User: The target is a Roadblock/LAMTOR2 domain-containing protein from Pseudomonadota.
Target sequence: MKEKRLQDAVEAMAAMPGLEGCALVEIEAGMVWHHAGHIEGVQTFAEAASDYWRLYTRLSDQFKDLGDLRASVMMHSHGRLTLLPCGTGMLLVTLTRQKSEIDWALWQEKTRELALLVNEL
Starting binder sequence: NDNLEERRFKTEKDGVAVYVRIIREDGKITILILVADDDGSFLFIILGDDDLDEVFDRLDEILEFLDAFDIEEKVEDAFDRLRRLLR

This is the structural model for those sequences.
Amino acid sequence: MKEKRLQDAVEAMAAMPGLEGCALVEIEAGMVWHHAGHIEGVQTFAEAASDYWRLYTRLSDQFKDLGDLRASVMMHSHGRLTLLPCGTGMLLVTLTRQKSEIDWALWQEKTRELALLVNEL
Amino acid sequence: NDNLEERRFKTEKDGVAVYVRIIREDGKITILILVADDDGSFLFIILGDDDLDEVFDRLDEILEFLDAFDIEEKVEDAFDRLRRLLR
Repeated sequence: MKEKRLQDAVEAMAAMPGLEGCALVEIEAGMVWHHAGHIEGVQTFAEAASDYWRLYTRLSDQFKDLGDLRASVMMHSHGRLTLLPCGTGMLLVTLTRQKSEIDWALWQEKTRELALLVNEL
Repeated sequence: NDNLEERRFKTEKDGVAVYVRIIREDGKITILILVADDDGSFLFIILGDDDLDEVFDRLDEILEFLDAFDIEEKVEDAFDRLRRLLR
């Protein structure tokens, strides 16, 4: 029941115009819990992004005055990976195409709703 | 035959700090942009060919993303400086 609601929410996010795919990843283990989208290799990107997030978080202890990392965007030649915390211990990884126009305000709202759902489980 | 080049700068305006590092090597460019305020930070990484038109497009996309968090206006001067350094 709650797992279905979570998968439905991830699928709804991946259906936003401009999104190629997204994944909900447990940060500590790097394990993909849910994912959706139309691109080959989204899970591989999500696992790599989780490794990156954990590395930066460890290094950012040296930058405590800057506060917590709220989001990270990696921009490659053919796509963008957007990473942000999404519920306790969870990372949302979103893949979009280069030059795609994304409604980031809507994405942010959906991300907040997803985070609330993660914390219910 | 390109060599390694690294440049960096820091700005601070209206409670928002922007840290930039630019690395150019062998026709490739990496740009690290850290934007920080009292609520936390954002890290942007641009990886690709050293093609200014493509890089400027990535900077515009970053500003679009930051606009959703109401901090675009506070970082525009830093991004203008970054564009000048890249030229």
All structures and effects discussed here are computed; no binding measurement stands behind any of them. The starting binder is the first parent. What does F to G at position 42 do? F42 sits on the binder's strand 4, against the target's R70 and A71.

Model: It is expected to hurt badly, so the parent keeps F42. The model no longer places the binder reliably, which leaves no new contacts to read. Glycine has no side chain, so the likely loss is the aromatic surface that covered R70 and A71.

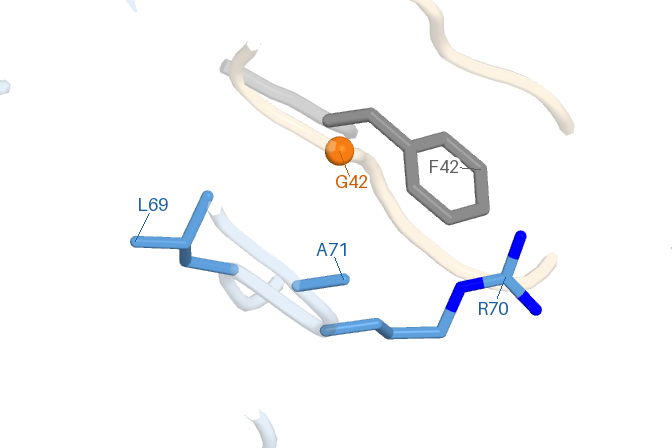
F to G at position 42 of the binder, near the target's L69, R70 and A71 (old side chain gray, new one orange, target residues blue). Here and below, any dashes link polar atoms that lie close in one sampled model; a bond that most other predictions lack is treated as absent in the text.

User: Next, a variant with three changes: L to T at position 43, E to V at position 61 and I to K at position 62. What were those residues doing?

Model: L43, on strand 4, lies against the target's Y56, and its backbone bonds with A71, S72 and V73. On helix 1, E61 forms a salt bridge with the target's R80 and a hydrogen bond to the backbone of K99, while I62 touches M75.

The variant is expected to be a much weaker binder, and the parent is unchanged. Again there is no dependable pose. Valine cannot keep the salt bridge to R80, which may contribute, but the three changes can't be separated.

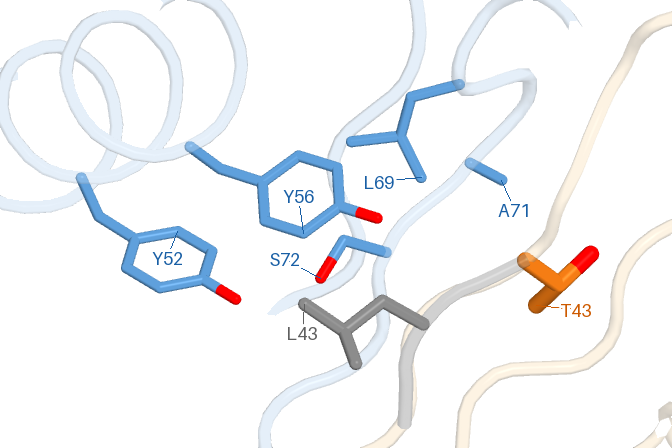
L to T at position 43, laid onto the earlier design's pose, with the target's Y52, Y56, L69, A71 and S72.

User: Now D to N at position 39, L to Q at position 43 and F to Y at position 69, together. D39, in a loop, touches the target's R70; L43 is as you described; F69, on helix 1, touches Q108.

Model: The modelled interaction gets stronger. This variant becomes the parent, carrying N39, Q43 and Y69. The side chain of Q43 now hydrogen-bonds to the target's Y52 and S72, and the backbone pairing with A71 and V73 survives. Y69 reaches R70 as well as Q108, while N39 has only slight contact with R70. Some contacts made by I45, R58 and E61 disappear. A polar side chain probably suits Y52 and S72 better than leucine does, though this variant alone can't give Q43 the credit.

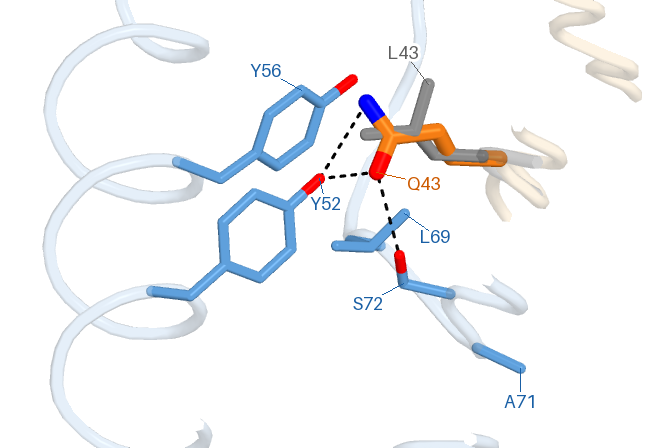
L to Q at position 43, with the target's Y52, Y56, L69, A71 and S72.

User: What about L to H at position 47? L47 is on strand 4, where its backbone pairs with the target's M75 and its side chain touches H76.

Model: That is expected to hurt, so L47 stays. H47 keeps the backbone pairing but loses the contact with H76. Histidine is more polar than leucine, and may simply be a poorer partner here.

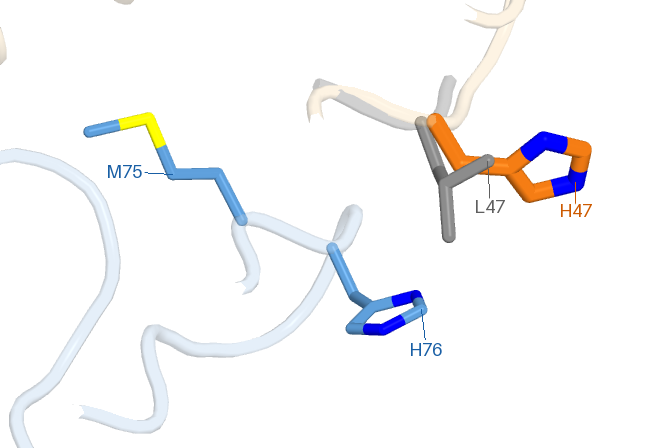
L to H at position 47, with the target's M75 and H76.

User: Back to position 43: Q to V, as a single change. That puts the hydrogen bonds to the target's Y52 and S72 at stake.

Model: The variant is expected to be a weaker binder, and Q43 is kept. V43 retains the backbone pairing with A71 and V73 and touches L69, but both side-chain hydrogen bonds are gone. Valine has no polar group to replace them, which is the probable reason.

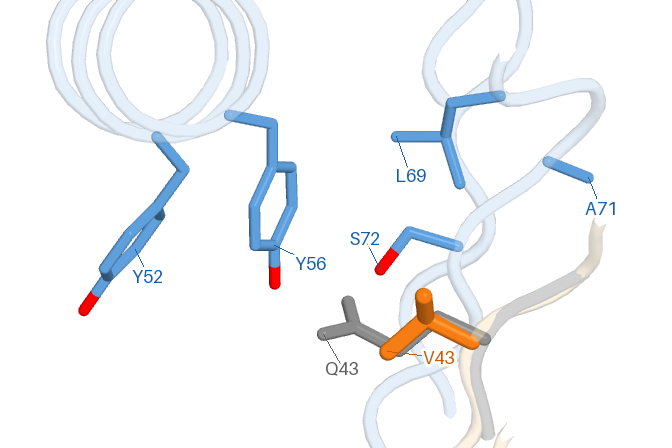
Q to V at position 43, with the target's Y52, Y56, L69, A71 and S72.

User: Would the larger I, again replacing Q at position 43, behave differently?

Model: It is expected to hurt even more, by a wide margin, so Q43 remains in the parent. I43 touches the target's Y56, L69 and S72, and R58 even gains hydrogen bonds to the backbone of H76 and S77. Like valine, isoleucine cannot make the side-chain hydrogen bonds, which fits the direction of the effect. The contacts don't explain why it does worse than valine.

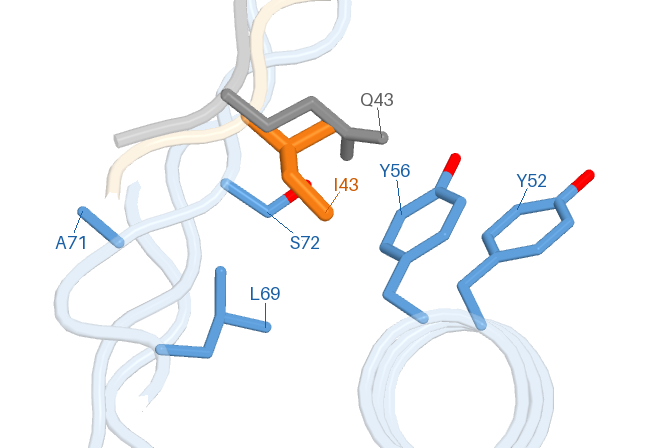
Q to I at position 43, with the target's Y52, Y56, L69, A71 and S72.

User: Consider R to M at position 58. R58 faces the target from helix 1 and touches M75.

Model: This change is expected to help, and M58 joins the parent. M58 touches both M75 and R80 of the target. E61 regains its hydrogen bond to the backbone of K99, and F65 now meets T82, although Y19 loses L66. One plausible reason is that the change removes a positive charge close to the target's own positive R80.

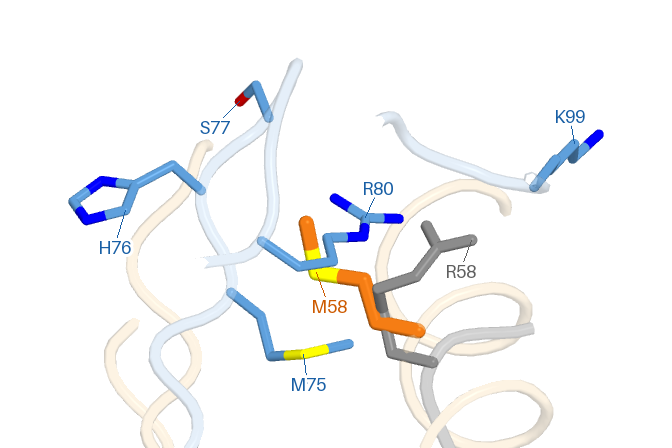
R to M at position 58, with the target's M75, H76, S77, R80 and K99.

User: Then L to A at position 47, D to A at position 57 and F to L at position 65. L47 touches H76, D57 forms a salt bridge with K99, and F65 lies among A71, V73, T82, W104 and W107, all on the target.

Model: The modelled interaction gets much weaker, so none of the three is adopted. A47 keeps only its backbone pairing with M75, A57 has almost no contact with K99, and L65 touches W104 alone. New contacts from D37 to R70 and from M58 to H76 don't compensate. Leucine lacks phenylalanine's aromatic ring, a likely handicap beside two tryptophans, but the blame can't be divided among the changes.

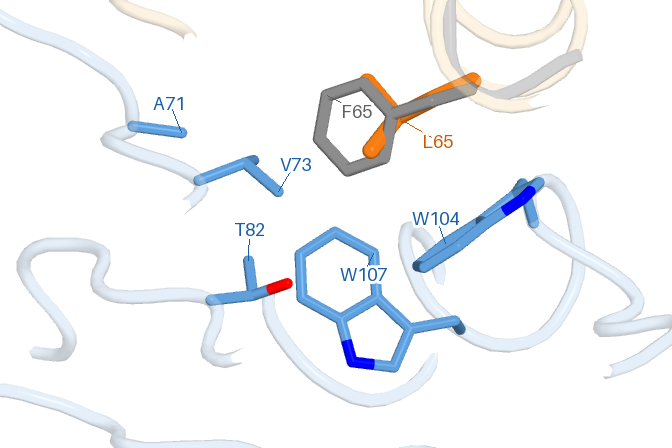
F to L at position 65, with the target's A71, V73, T82, W104 and W107.

User: Position 42 again, this time F to Q. Can a longer polar side chain cover the target's R70 and A71?

Model: Not well, according to the model: the variant is expected to be a weaker binder, and F42 stays. Q42 makes only faint contact with L69, R70 and A71. Y19 regains L66, while L47 loses H76. As with glycine, the aromatic surface is missing, which probably matters most.

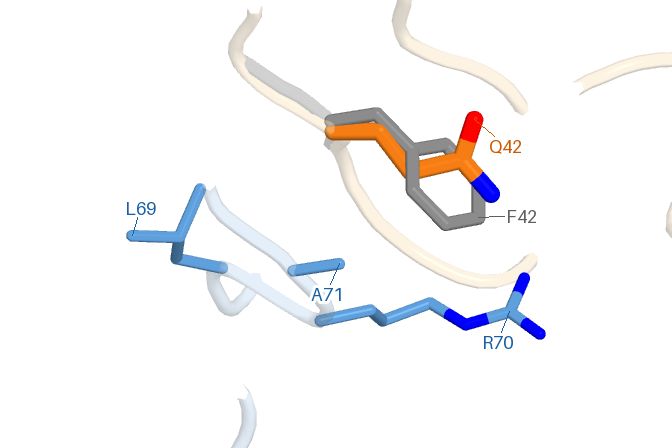
F to Q at position 42, with the target's L69, R70 and A71.

User: What of D to I at position 49? D49 is at the end of strand 4, with little contact to the target's S77.

Model: Essentially no change is expected, and the parent keeps D49. I49 does settle against S77, but a greasy side chain probably gains little from a small polar serine.

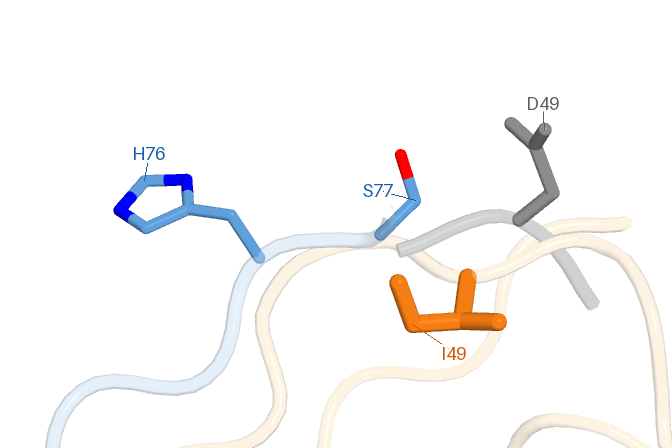
D to I at position 49, with the target's H76 and S77.

User: Another triple: F to L at position 44, G to A at position 48 and E to V at position 54. F44 touches the target's V73, G48 is only loosely near S77, and E54, on helix 1, hydrogen-bonds to S77.

Model: The variant is expected to hurt, and the parent carries on without it. L44 still touches V73, A48 has no lasting contact, and V54 is only loosely near Q98. M58 also loses R80, and F65 loses T82. Leucine offers V73 less surface than phenylalanine, which may be part of it, but no single change can be held responsible.

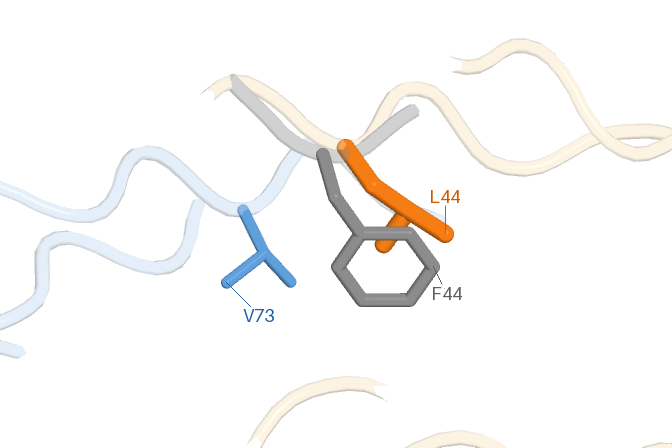
F to L at position 44, with the target's V73.

User: And I to V at position 45, E to T at position 54 and E to V at position 64? I45 pairs through its backbone with the target's V73 and M75, E54 bonds to S77, and E64 is at the margin of W104.

Model: The prediction barely moves, and the parent is retained. V45 keeps the pairing, T54 loses S77, V64 stays marginal, and Y19 touches L66 again. Valine and isoleucine are alike in character, so a mild effect at position 45 is unsurprising. The bond from E54 to S77 may be dispensable, unless opposing effects cancel.

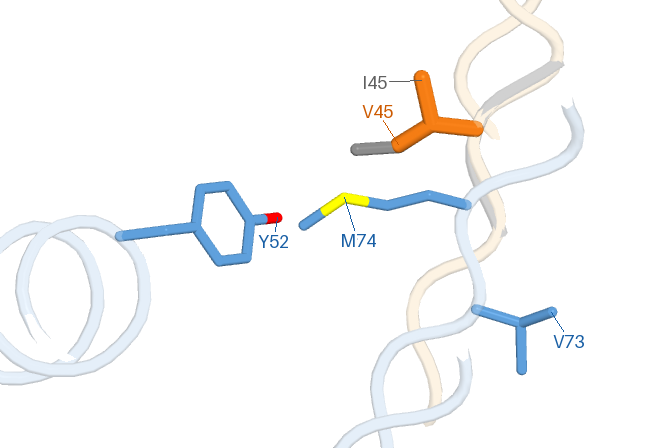
I to V at position 45, with the target's Y52, V73 and M74.

User: How does M to T at position 58 compare, given that M58 touches the target's M75 and R80?

Model: It is expected to bind about as well, so M58 stays. T58 still touches M75 and exchanges methionine's contact with R80 for a hydrogen bond. Both side chains are uncharged, which fits the idea that avoiding a positive charge matters more here than the exact replacement.

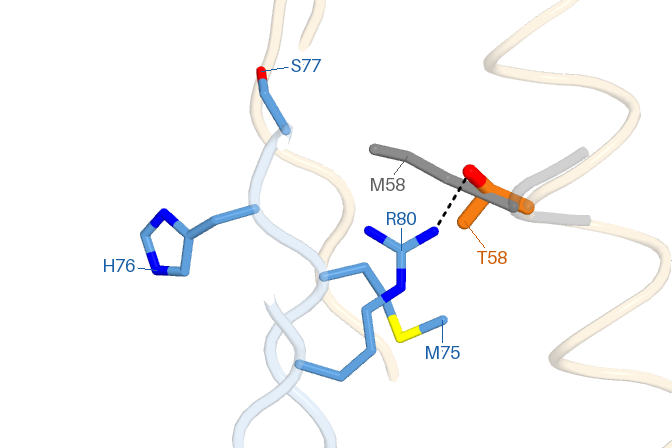
M to T at position 58, with the target's M75, H76, S77 and R80.

User: Next come G to A at position 40, F to L at position 44 and L to V at position 47. G40 is in a loop, loosely near the target's L66, G67, D68 and R70; F44 touches V73, and L47 touches H76.

Model: A much weaker binder is expected, and all three changes are dropped. A40 gains contact with R70 and L44 keeps V73, but V47 loses H76 while holding its backbone pairing with M75. Valine is smaller than leucine, which may explain that lost contact, though not necessarily the whole result.

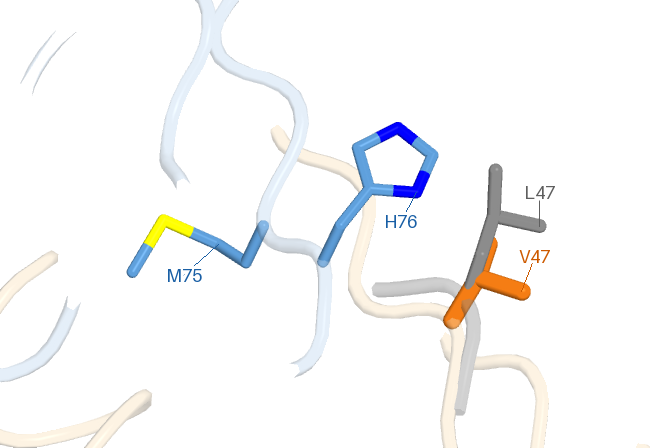
L to V at position 47, with the target's M75 and H76.

User: Three more on strand 4: S to N at position 41, F to Y at position 44 and I to A at position 46. S41 pairs through its backbone with the target's D68 and R70, F44 touches V73, and I46 touches M75.

Model: The modelled interaction gets much weaker, so the parent stands. That happens even though N41 adds side-chain hydrogen bonds to the backbone of G67 and D68. Y44 and A46 keep their contacts, but L47 loses H76 and M58 loses R80. Alanine offers M75 far less greasy surface than isoleucine, a possible cause that this combination cannot isolate.

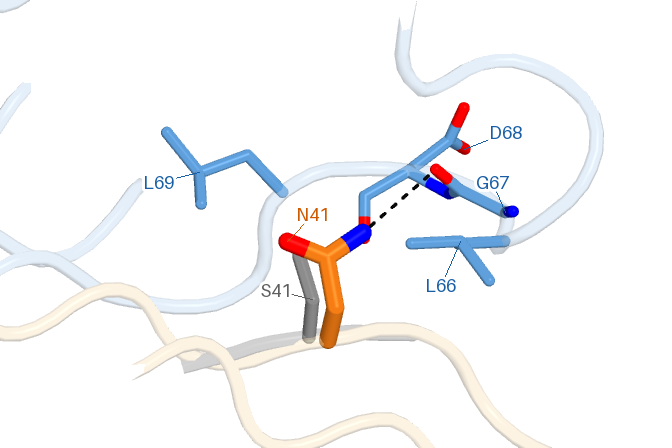
S to N at position 41, with the target's L66, G67, D68 and L69.

User: What about L to I at position 34, F to N at position 42 and F to R at position 44? L34, on strand 3, touches the target's L66; F42 covers R70 and A71; F44 meets V73.

Model: This is expected to hurt badly, and the parent is untouched. The model finds no trustworthy placement, so there are no new contacts to compare. Two aromatic side chains give way to polar or charged ones, which probably costs greasy contact, but the separate contributions are unknown.

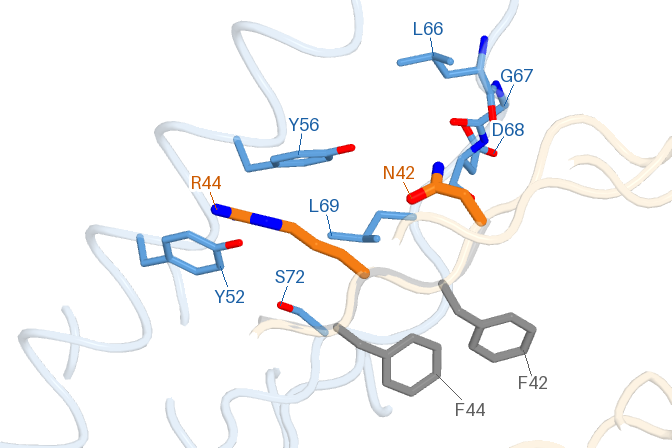
F to N at position 42 and F to R at position 44, laid onto the earlier design's pose, with the target's Y52, Y56, L66, G67, D68, L69 and S72.

User: On helix 1, take E to D at position 54, E to Q at position 61 and Y to F at position 69. E54 bonds to the target's S77, E61 forms a salt bridge with R80, and Y69 touches R70 and Q108.

Model: The variant is expected to be a weaker binder, so E54, E61 and Y69 remain. D54 gains a salt bridge with K99. Q61 hydrogen-bonds to R80 and Q98, F69 keeps only Q108, and M58 loses R80. Glutamine is neutral and cannot form a salt bridge with R80, a likely but unproven part of the loss.

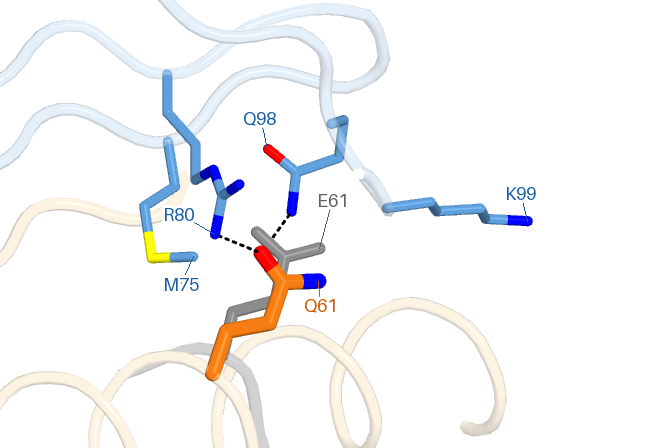
E to Q at position 61, with the target's M75, R80, Q98 and K99.

User: Now S to Y at position 41, alone. Only the backbone of S41 was pairing with the target, at D68 and R70.

Model: This one is expected to help, and Y41 enters the parent. The backbone pairing persists, while the new side chain lies against the target's L66, G67, D68 and L69. Y19 touches L66, D37 forms a salt bridge with R70, and L47 reaches M74. The likely reason is size: a large aromatic side chain covers a patch that serine left bare.

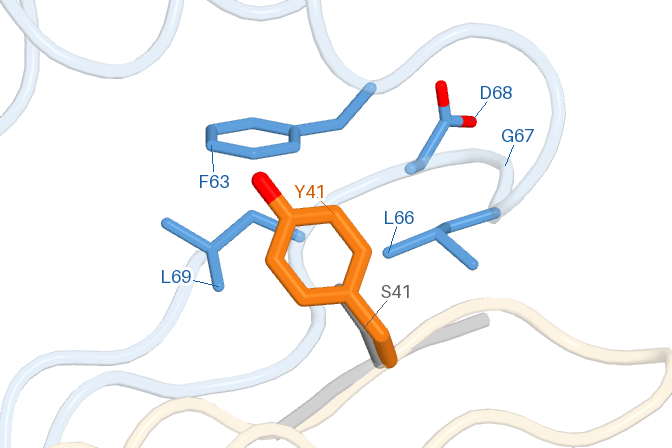
S to Y at position 41, with the target's F63, L66, G67, D68 and L69.

User: And A to S at position 36? A36 is on strand 3, against the target's L66.

Model: No real difference is expected, so the parent keeps A36. S36 has only slight contact with L66, and Y19 loses it too. The two side chains are both small, which may be why so little changes.

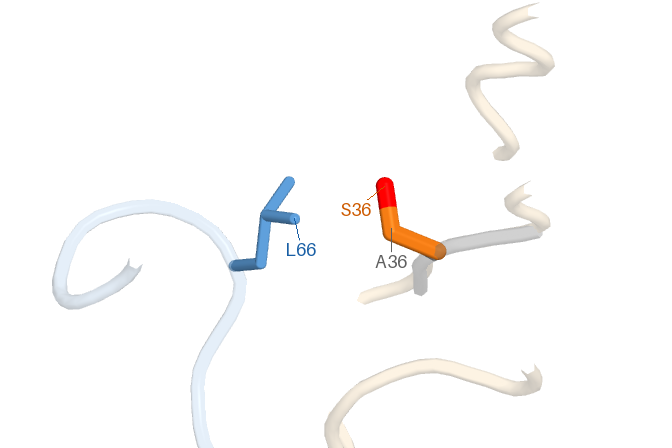
A to S at position 36, with the target's L66.

User: Which design comes out best, and what does this target want from a binder?

Model: The best is the parent with N39, Y41, Q43, M58 and Y69, predicted to be a far stronger binder than the starting design.
Final binder sequence: NDNLEERRFKTEKDGVAVYVRIIREDGKITILILVADDNGYFQFIILGDDDLDEVFDMLDEILEFLDAYDIEEKVEDAFDRLRRLLR

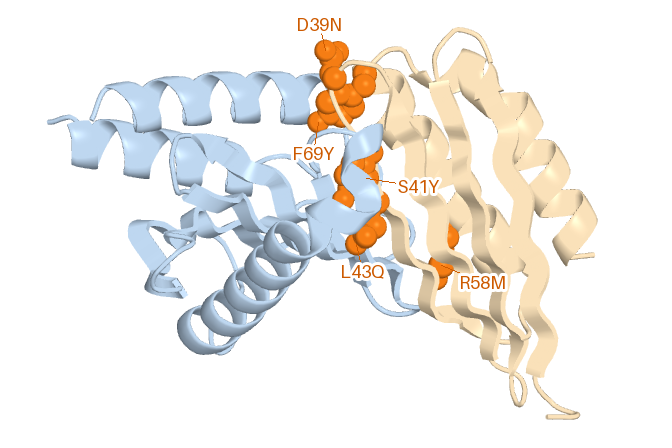
The whole final complex, target pale blue and binder pale orange, with the side chains that differ from the start shown as orange spheres.

The predictions favor a binder strand that pairs with the target's strand from A71 to M75, backed by a helix facing M75, R80 and W104. On the strand, position 42 wants an aromatic side chain over R70 and A71; glycine and glutamine each hurt on their own. Position 43 wants a polar side chain that can bond to S72, and glutamine is favored over valine and isoleucine. Position 41 rewards a large aromatic one beside L66 to L69. Position 47 favors leucine: histidine alone hurts, and alanine and valine appear only in losing combinations. Phenylalanine at 44 looks worth keeping, though it was never tested alone.

On the helix, position 58 suits an uncharged side chain, methionine or threonine, rather than arginine near R80. A negative charge at 61 to meet R80, and an aromatic side chain at 65 beside W104 and W107, are sensible to keep, but the evidence comes from combined changes. Positions 36 and 49 tolerate the single changes tried. What to avoid is losing aromatic cover over R70 and A71, putting a purely greasy side chain at 43, or placing positive charge near R80. Backbone pairing alone is not enough: several variants keep it and are still predicted to bind less well.